Designing a minibinder against ClpS

This site on ClpS, the ATP-dependent Clp protease adapter protein from Actinomycetota, asks a binder to handle two kinds of chemistry side by side. A loop runs from acidic residues straight into nonpolar ones, and the neighbouring helix offers both hydrogen-bonding groups and aromatic rings. A binder has to cover the greasy surfaces without leaving buried polar groups unpaired. All structures and outcomes here come from computation, not from experiment.

Target sequence: MTSPAAPAAPVATPGTETTPETASSPDLPWVCICWDDPVNLMSYVTYVFQTVLGFSRKKATELMMEVHTEGKAVVTSGARDKVESDAKKLQVAGLWATIQRTDG

Starting binder, a helical protein of 92 residues: SPEERERFREILEAAEEVFREGFREVPEENEARVRALVERDDLSPEERARRMRAVQESVRRAMRVIHERLSARFPEVTEQSVREIWQEIRRQ

Structure prediction before any mutation:
């Protein structure tokens, strides 16, 4: 209730009242998950994390190792549109990536 | 059903062996190729990306071979399910 009143209230009538609360989780971040995929070389995954997501070599290596050892890693989080864009970029690069809400 | 669970277990055990064998000879050489591409400073970003994708395509071909081996023993295994089988192996 409060959420639609505060951030969406400036929108005249429809945006305020029809806030499908499901989208309501603007204060609950979305995450982009990269899954371990046997077709992807570890050094390639590191390269993609650096060049596509902008991580340092150290951070990209840490995330890659998490994917490799744990089967998956949360690589980015934030608003849905940002996370969807991140997942799409990874998918274009050939990585197995999905998104989900953190409240699930 | 107990029989379905046992069948799935058989698939997972076979898949672990097939994945290990299918990637035994390929991964180290291809990892070295990718590392070498990262280290080159004479390539444009676009050319590096192109060559990186080519190395990854050779690995994807190996995955197709893995799928063929598994489906020969277990006809219900499909290309899409190979990824899911891999993830299930990782959970165990």
């Amino acid at each position: 209730m409060t959420s639609p009143a505060a951030p969406a209230a400036p929108v005249a009538t429809p945006g305020t009242e029809t806030t499908p609360e499901t989208a309501s989780s603007p204060d609950l971040p979305w995450v982009c998950i990269c899954w371990d995929d046997p077709v992807n070389l570890m050094s390639y995954v590191t390269y993609v994390f650096q060049t596509v997501l902008g991580f340092s070599r150290k951070k990209a290596t840490e995330l890659m190792m998490e994917v490799h050892t744990e089967g998956k890693a949360v690589v980015t989080s934030g608003a849905r549109d940002k996370v969807e864009s991140d997942a799409k970029k990874l998918q274009v690069a050939g990585l197995w990536a999905t998104i989900q809400r953190t409240d699930g | 059903s107990p029989e379905e669970r046992e069948r799935f277990r058989e698939i997972l055990e076979a898949a672990e062996e097939v994945f290990r064998e299918g990637f035994r000879e390929v991964p180290e050489e291809n990892e070295a190729r990718v590392r070498a591409l990262v280290e080159r400073d004479d390539l444009s970003p676009e050319e590096r990306a192109r060559r990186m994708r080519a190395v990854q395509e050779s690995v994807r071909r190996a995955m197709r071979v893995i799928h063929e081996r598994l489906s020969a023993r277990f006809p219900e295994v499909t290309e899409q399910s190979v990824r899911e089988i891999w993830q299930e192996i990782r959970r165990q």

At the start, binder helices 2 and 3 lie against the target's Leu41, Ser43, Tyr44 and Tyr47, helix 1 touches target Pro38, and helix 4 faces target Asp36, Asp37 and Trp96. All mutations are in the binder. Each design is made from and compared with the reference, meaning the best design so far, which is initially the starting binder.

Design 1. E31D, within the binding region, is predicted to disfavor binding to ClpS. On binder helix 2, Glu31 rests against target Leu41 and Met42 and hydrogen-bonds to the backbone of Met42 and Ser43, as well as to the Ser43 side chain. Aspartate keeps only the side-chain bond. The charge is unchanged, so the likely problem is reach, aspartate being a carbon shorter. Glu31 stays.

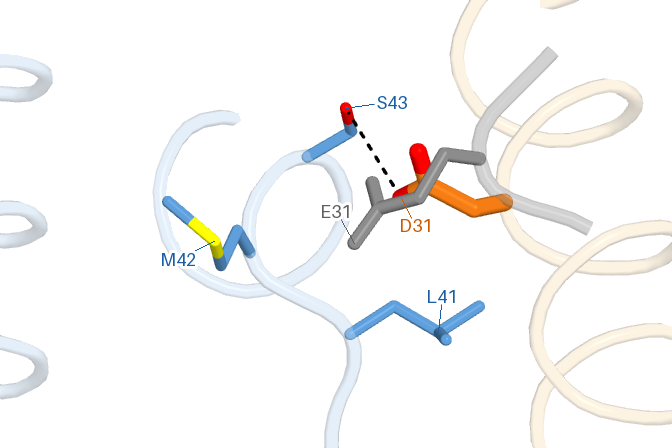
E31D beside target Leu41, Met42 and Ser43, with the old side chain in gray, the new one in orange and target residues in blue. Each close-up shows one of several predicted models, with close polar atoms joined by dashes; some don't hold up in repeat predictions, and the text doesn't count them.

Design 2. With E39F and R90Y in place, predicted binding is far weaker than for the reference. Binder Glu39, on helix 2, only grazes target Arg57, whereas Arg90, on helix 4, forms a salt bridge with target Asp36 and bonds to the backbone of target His68. The variant cannot be placed reliably on ClpS, so its contacts are unknown. Losing the charge pair is a plausible cause, but the mutations are not separated, and both are dropped.

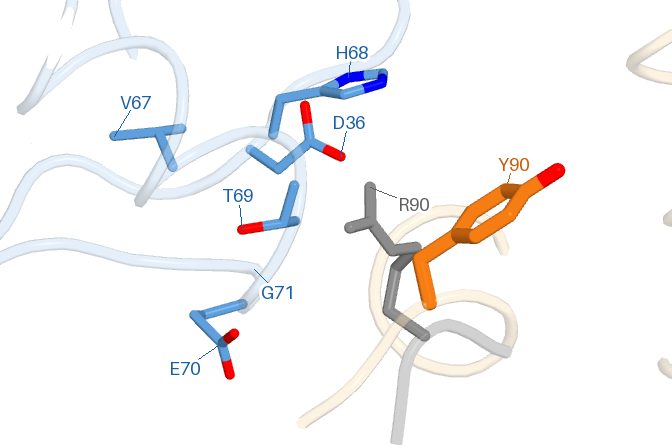
R90Y, with the variant overlaid on the earlier design's pose, near target Asp36, His68, Thr69 and Gly71.

Design 3. Modelled binding improves after F23K and R83M. On binder helix 1, Lys23 lies against target Pro38 as phenylalanine does. On helix 4, Met83 gives up arginine's salt bridge to target Asp37 but packs against that residue and Trp96. Binder Val26, Trp86 and Gln87 gain contact with target Val39, Asp37 and Trp35 respectively, while binder Glu31 and Gln56 lose some contacts. A closer fit around the target loop may explain the gain, though neither mutation can be credited alone. This design becomes the reference.

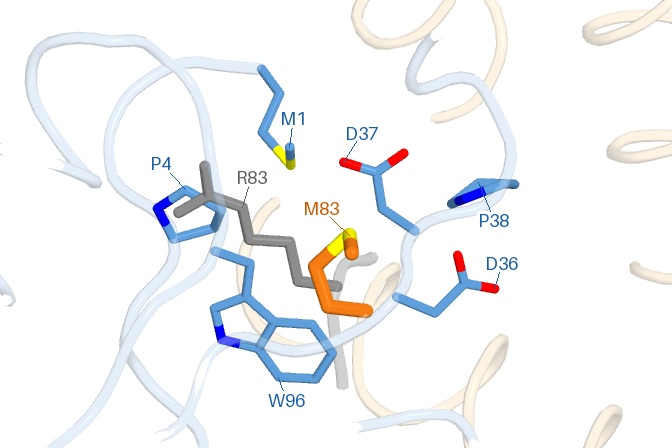
R83M, with the old binder overlaid on the new pose, near target Asp36, Asp37, Pro38 and Trp96.

Design 4. M52W, on binder helix 3, is predicted to disfavor binding strongly. Met52 sits against target Tyr44 and Tyr47. Tryptophan keeps both and also reaches target Val48 and Val52, but the binder shifts, its Glu31 loses the bonds to the target backbone, and its Arg48 leaves Tyr47. The bulky ring appears to make room for itself at the expense of interactions elsewhere. Met52 stays.

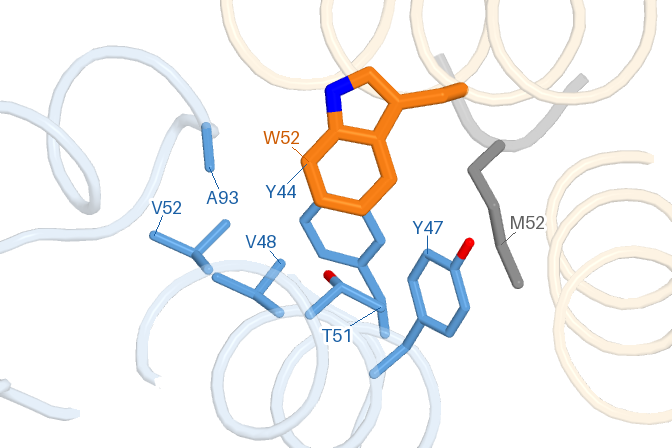
M52W among target Tyr44, Tyr47, Val48 and Val52.

Design 5. With Q80E in place, computed binding is weaker than for the reference. Gln80, on binder helix 4, touches target Ala6, while glutamate finds no lasting partner. Binder Val59 and Arg90 also lose their packing with target Leu41 and Gly71 respectively, although other contacts form. Extra negative charge may be unwelcome on the helix that faces the target's acidic loop. The mutation is dropped.

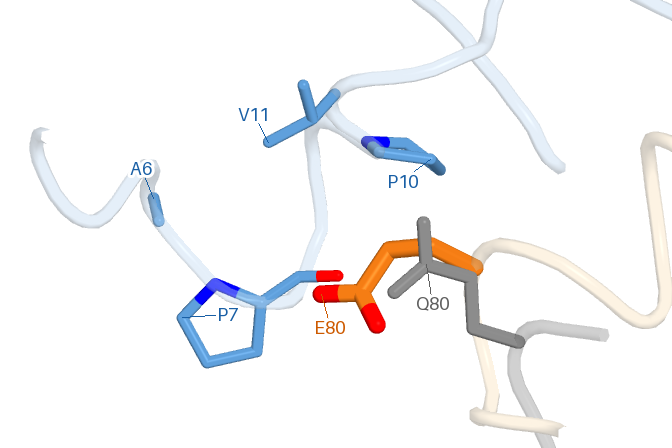
Q80E near target Ala6, Pro7, Pro10 and Val11.

Design 6. Predicted binding deteriorates sharply after V55G. On binder helix 3, valine and glycine alike only brush target Leu41, and no contact is lost elsewhere, so the contacts do not explain the result. Glycine makes helices more flexible and has no side chain to pack, which suggests a cost to the binder's own structure. The reference is unchanged.

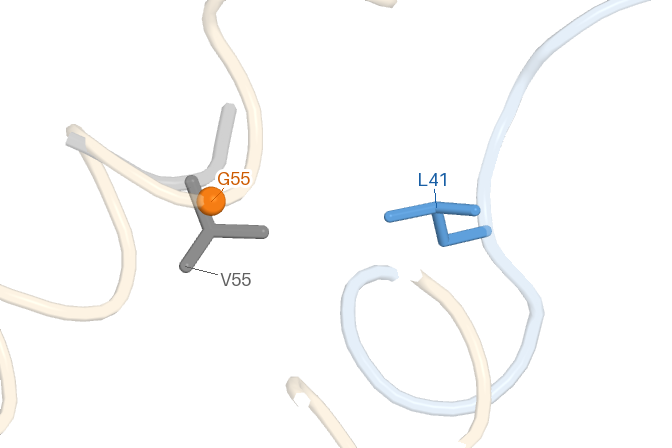
V55G beside target Leu41.

Design 7. K23R, on binder helix 1, has a neutral influence on predicted binding. Arginine retains lysine's packing against target Pro38 and adds a hydrogen bond to its backbone. That bond may do little more than replace one to water, leaving the two long, basic side chains about equivalent. Lys23 stays.

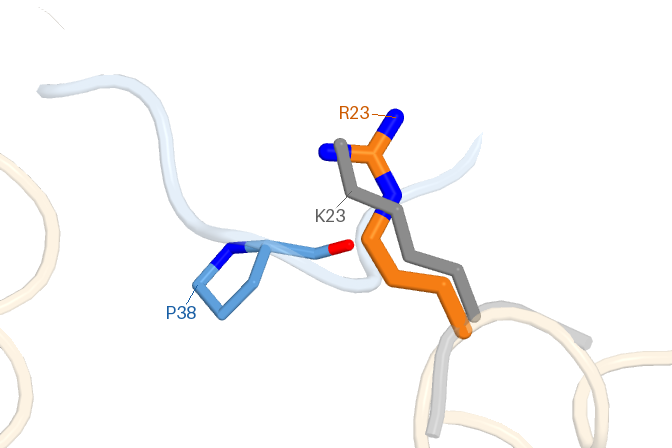
K23R beside target Pro38.

Design 8. With V55I in place, binding is predicted to be stronger than for the reference. Isoleucine still makes only glancing contact with target Leu41. Elsewhere, binder Glu31 gains packing with target Met42 and binder Val34 with target Tyr44, while binder Trp86 loses its bond to target Asp36. The same gains accompany V55G, so they cannot by themselves explain the outcome. The progression from glycine through valine to isoleucine suggests that nonpolar bulk here supports the binder's helices. This design becomes the reference.

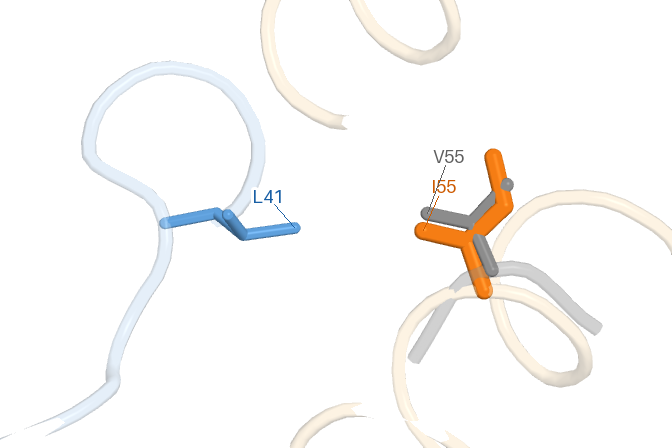
V55I beside target Leu41.

Design 9. Computed binding deteriorates after V38R and W86H. Val38, on binder helix 2, rests on target Tyr47. Arginine keeps that contact and bonds to target Gln50, but brings its positive charge close to target Arg57. On helix 4, His86 loses tryptophan's hold on target Asp37 and Pro38. The binder shifts, and its Phe19 and Val26 leave the target loop. Either repulsion or lost packing could be responsible, and neither mutation is kept.

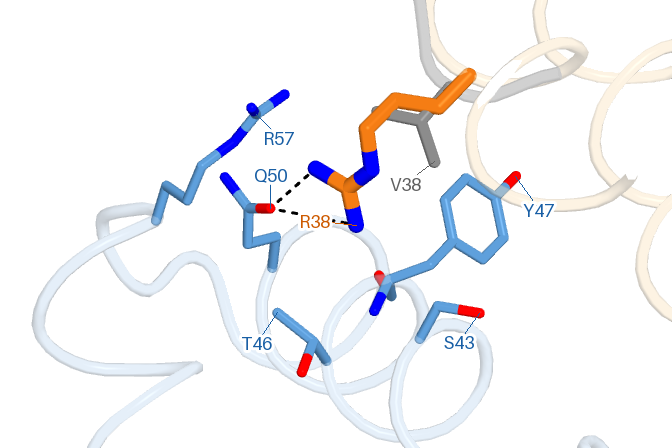
V38R near target Tyr47, Gln50 and Arg57.

Design 10. G22K, on binder helix 1, is expected to have a neutral influence on binding. Both residues merely skim target Val39, and the other changes are scattered among binder Glu31, Met83 and Gln87. The position seems to have room for a long side chain without offering it a partner. Gly22 stays.

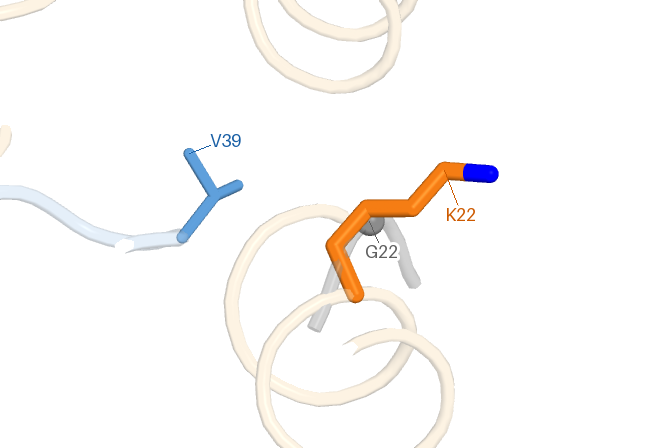
G22K beside target Val39.

Design 11. With W86H alone in place, modelled binding is weaker than for the reference. Here the binder's histidine keeps contact with target Asp37 and Pro38 and even adds a hydrogen bond to target Asp36. The smaller, more polar ring probably covers the loop less well than tryptophan, and the new bond does not make up the difference. W86H may therefore contribute to the loss in design 9. Trp86 stays.

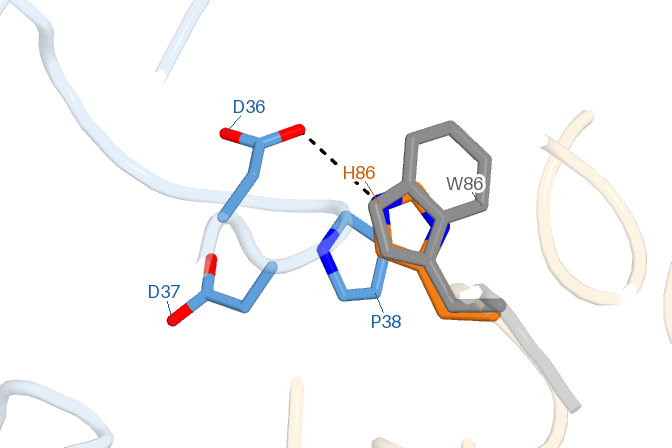
W86H against target Asp36, Asp37 and Pro38.

Design 12. Predicted binding deteriorates greatly after Q56A. In the reference, Gln56 on binder helix 3 lies against target Tyr44 and hydrogen-bonds to the backbone of target Gly94. Alanine still touches the tyrosine but cannot make the bond, and binder Met83 also loses target Trp35. Glutamine's value probably comes from filling space while satisfying a polar group within the interface. Gln56 stays.

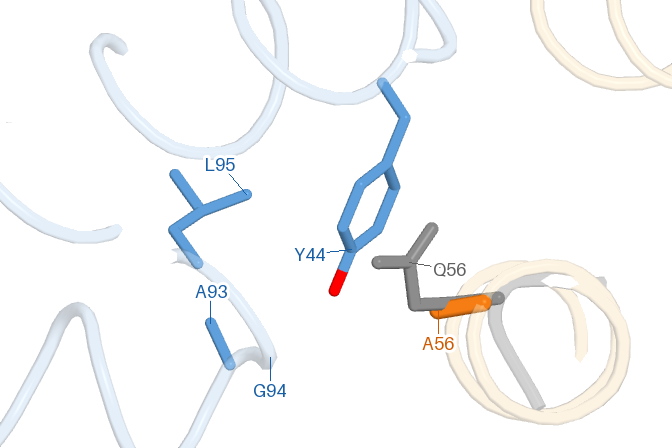
Q56A near target Tyr44, Ala93, Gly94 and Leu95.

Design 13. E16R and V38R together are predicted to disfavor binding. Position 16, on binder helix 1, has no stable target contact with either residue. Binder Arg38 bonds to target Gln50 but trades valine's contact with Tyr47 for one with the like-charged target Arg57. Despite gains elsewhere, binder Glu31 loses its backbone bonds to target Met42 and Ser43. The contacts point toward V38R without isolating it, and both mutations are dropped.

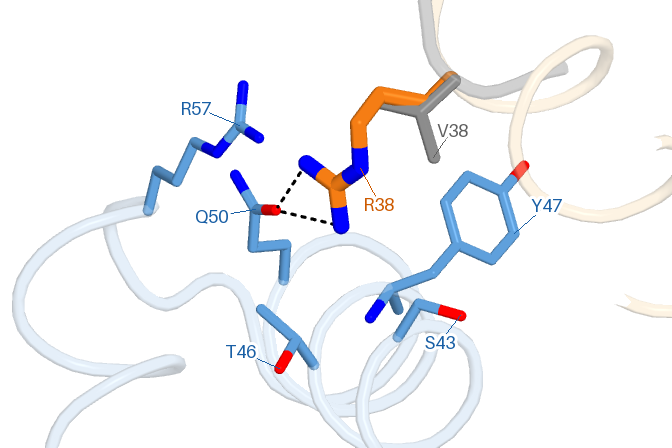
V38R among target Ser43, Tyr47, Gln50 and Arg57.

Design 14. With V59I in place, computed binding is far weaker than for the reference. Val59, on binder helix 3, nestles against target Val39 and Leu41. Isoleucine loses both and meets target Tyr44 instead. The fit seems too close to accept an extra carbon, in contrast to the same substitution at binder position 55, which hardly meets the target. Val59 stays.

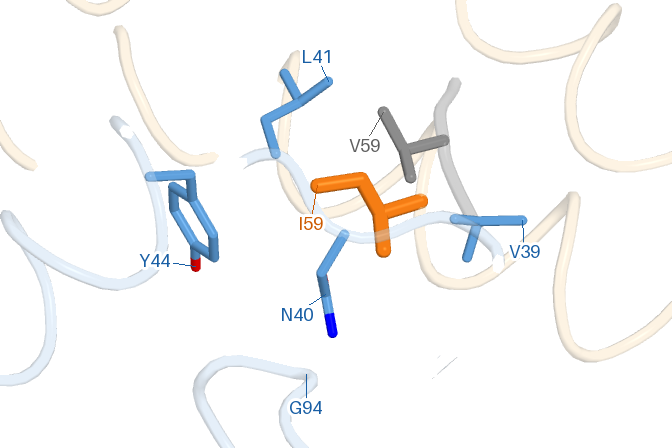
V59I among target Val39, Asn40, Leu41 and Tyr44.

Design 15. Modelled binding deteriorates after A49S and R90V. Position 49, on binder helix 3, just grazes target Tyr47 before and after. Binder Arg90 pairs with target Asp36, bonds to the backbone of target His68 and Thr69, and touches Gly71. Valine does none of this, although binder Trp86 regains its bond to Asp36. Losing arginine's reach and charge is the likelier cause, but a contribution from A49S cannot be excluded. Neither is kept.

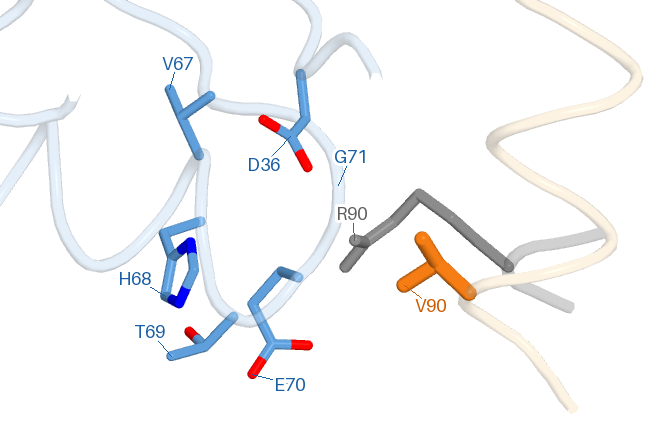
R90V near target Asp36, His68, Thr69 and Gly71.

Design 16. A32E and V38R, both on binder helix 2, are computed to disfavor binding. Neither residue at position 32 holds a contact with ClpS. Binder Arg38 again leaves target Tyr47, bonds to Gln50 and lies against Arg57. The same meeting of positive charges occurs in designs 9 and 13 with different companion mutations, which makes repulsion a reasonable inference even though V38R is not tested alone. The reference stands.

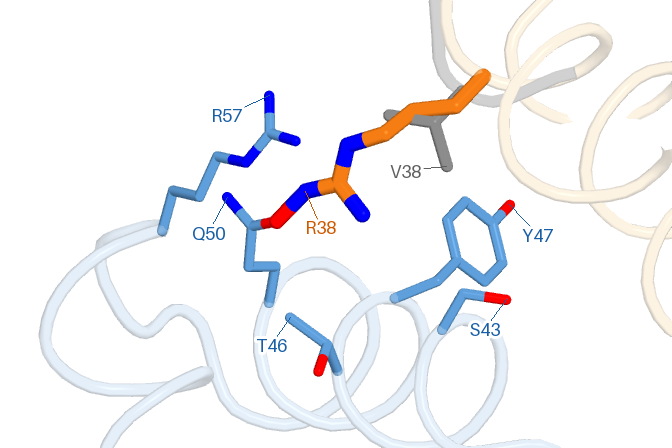
V38R beside target Thr46, Tyr47, Gln50 and Arg57.

Design 17. With V34N in place, predicted binding is much weaker than for the reference. Val34, on binder helix 2, covers target Ser43 and Tyr44. Asparagine stays against the serine and hydrogen-bonds to it but loses the tyrosine, and binder Val38 loses target Tyr47 as well. A polar amide appears to be a poor substitute for nonpolar packing along these rings. Val34 stays.

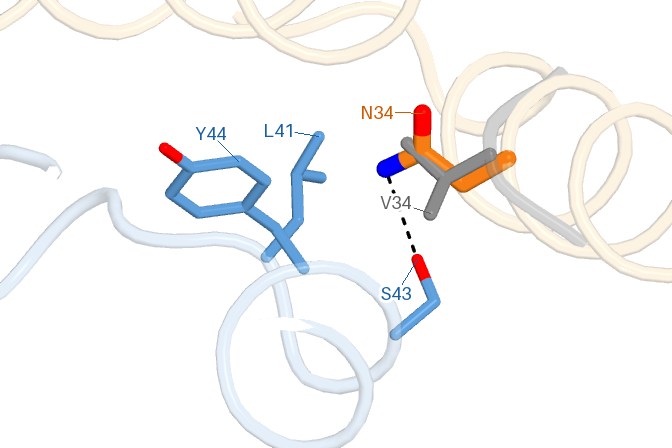
V34N near target Leu41, Ser43 and Tyr44.

Design 18. Computed binding remains comparable after P2R. At the start of binder helix 1, neither proline nor arginine engages the target, which fits the neutral result. Binder Trp86 gains a bond to target Asp36 without evident benefit. The mutation is not carried forward.

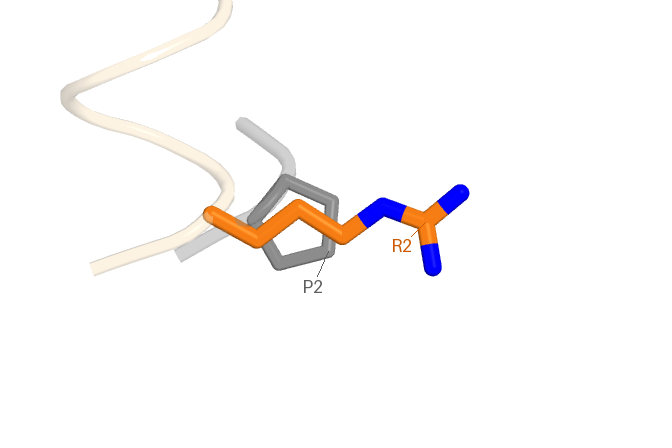
P2R, with no target residue near enough to be drawn.

The best design overall is design 8, which carries F23K, R83M and V55I. It is predicted to bind far better than the starting binder, and its interface is modelled with confidence.

Final sequence: SPEERERFREILEAAEEVFREGKREVPEENEARVRALVERDDLSPEERARRMRAIQESVRRAMRVIHERLSARFPEVTEQSVMEIWQEIRRQ

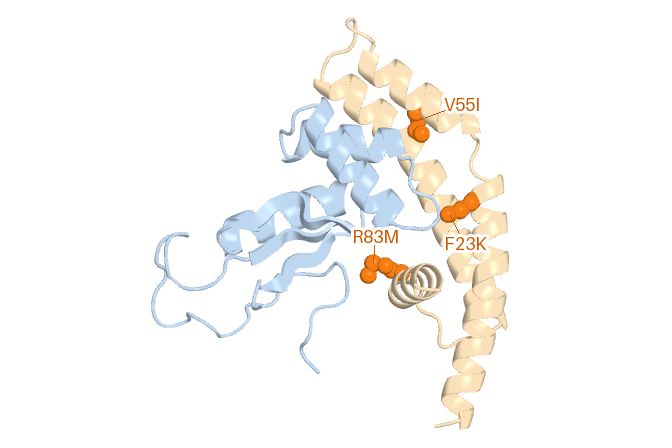
The whole final complex, with ClpS in pale blue, the binder in pale orange and the side chains changed by F23K, V55I and R83M as orange spheres.

Against this target, the predictions favor closely sized nonpolar side chains over the target's Val39, Leu41, Tyr44 and Tyr47: valine at binder positions 34, 38 and 59, and methionine at 52. Isoleucine is preferred at binder position 55, probably as structural support. Around target Asp37, Pro38 and Trp96, they favor the broad ring of binder Trp86 and the combination of Met83 with Lys23, where arginine at 23 serves about as well.

The favored polar residues are long enough to reach the target's backbone. Binder Glu31 bonds to target Met42 and Ser43, binder Gln56 to target Gly94, and binder Arg90 to target His68 and Thr69 while pairing with Asp36. In the final model, binder Arg60 also pairs with target Asp37, and binder Met63 and Gln87 engage the same loop, though no mutation tests these positions.

The predictions argue against shortening those polar anchors, enlarging binder Met52 or Val59, shrinking Trp86 or putting glycine at 55. They also disfavor asparagine at binder position 34, glutamate at 80 and, probably, a positive charge next to target Arg57. An added hydrogen bond is no assurance of stronger predicted binding here, particularly when it comes at the cost of nonpolar packing.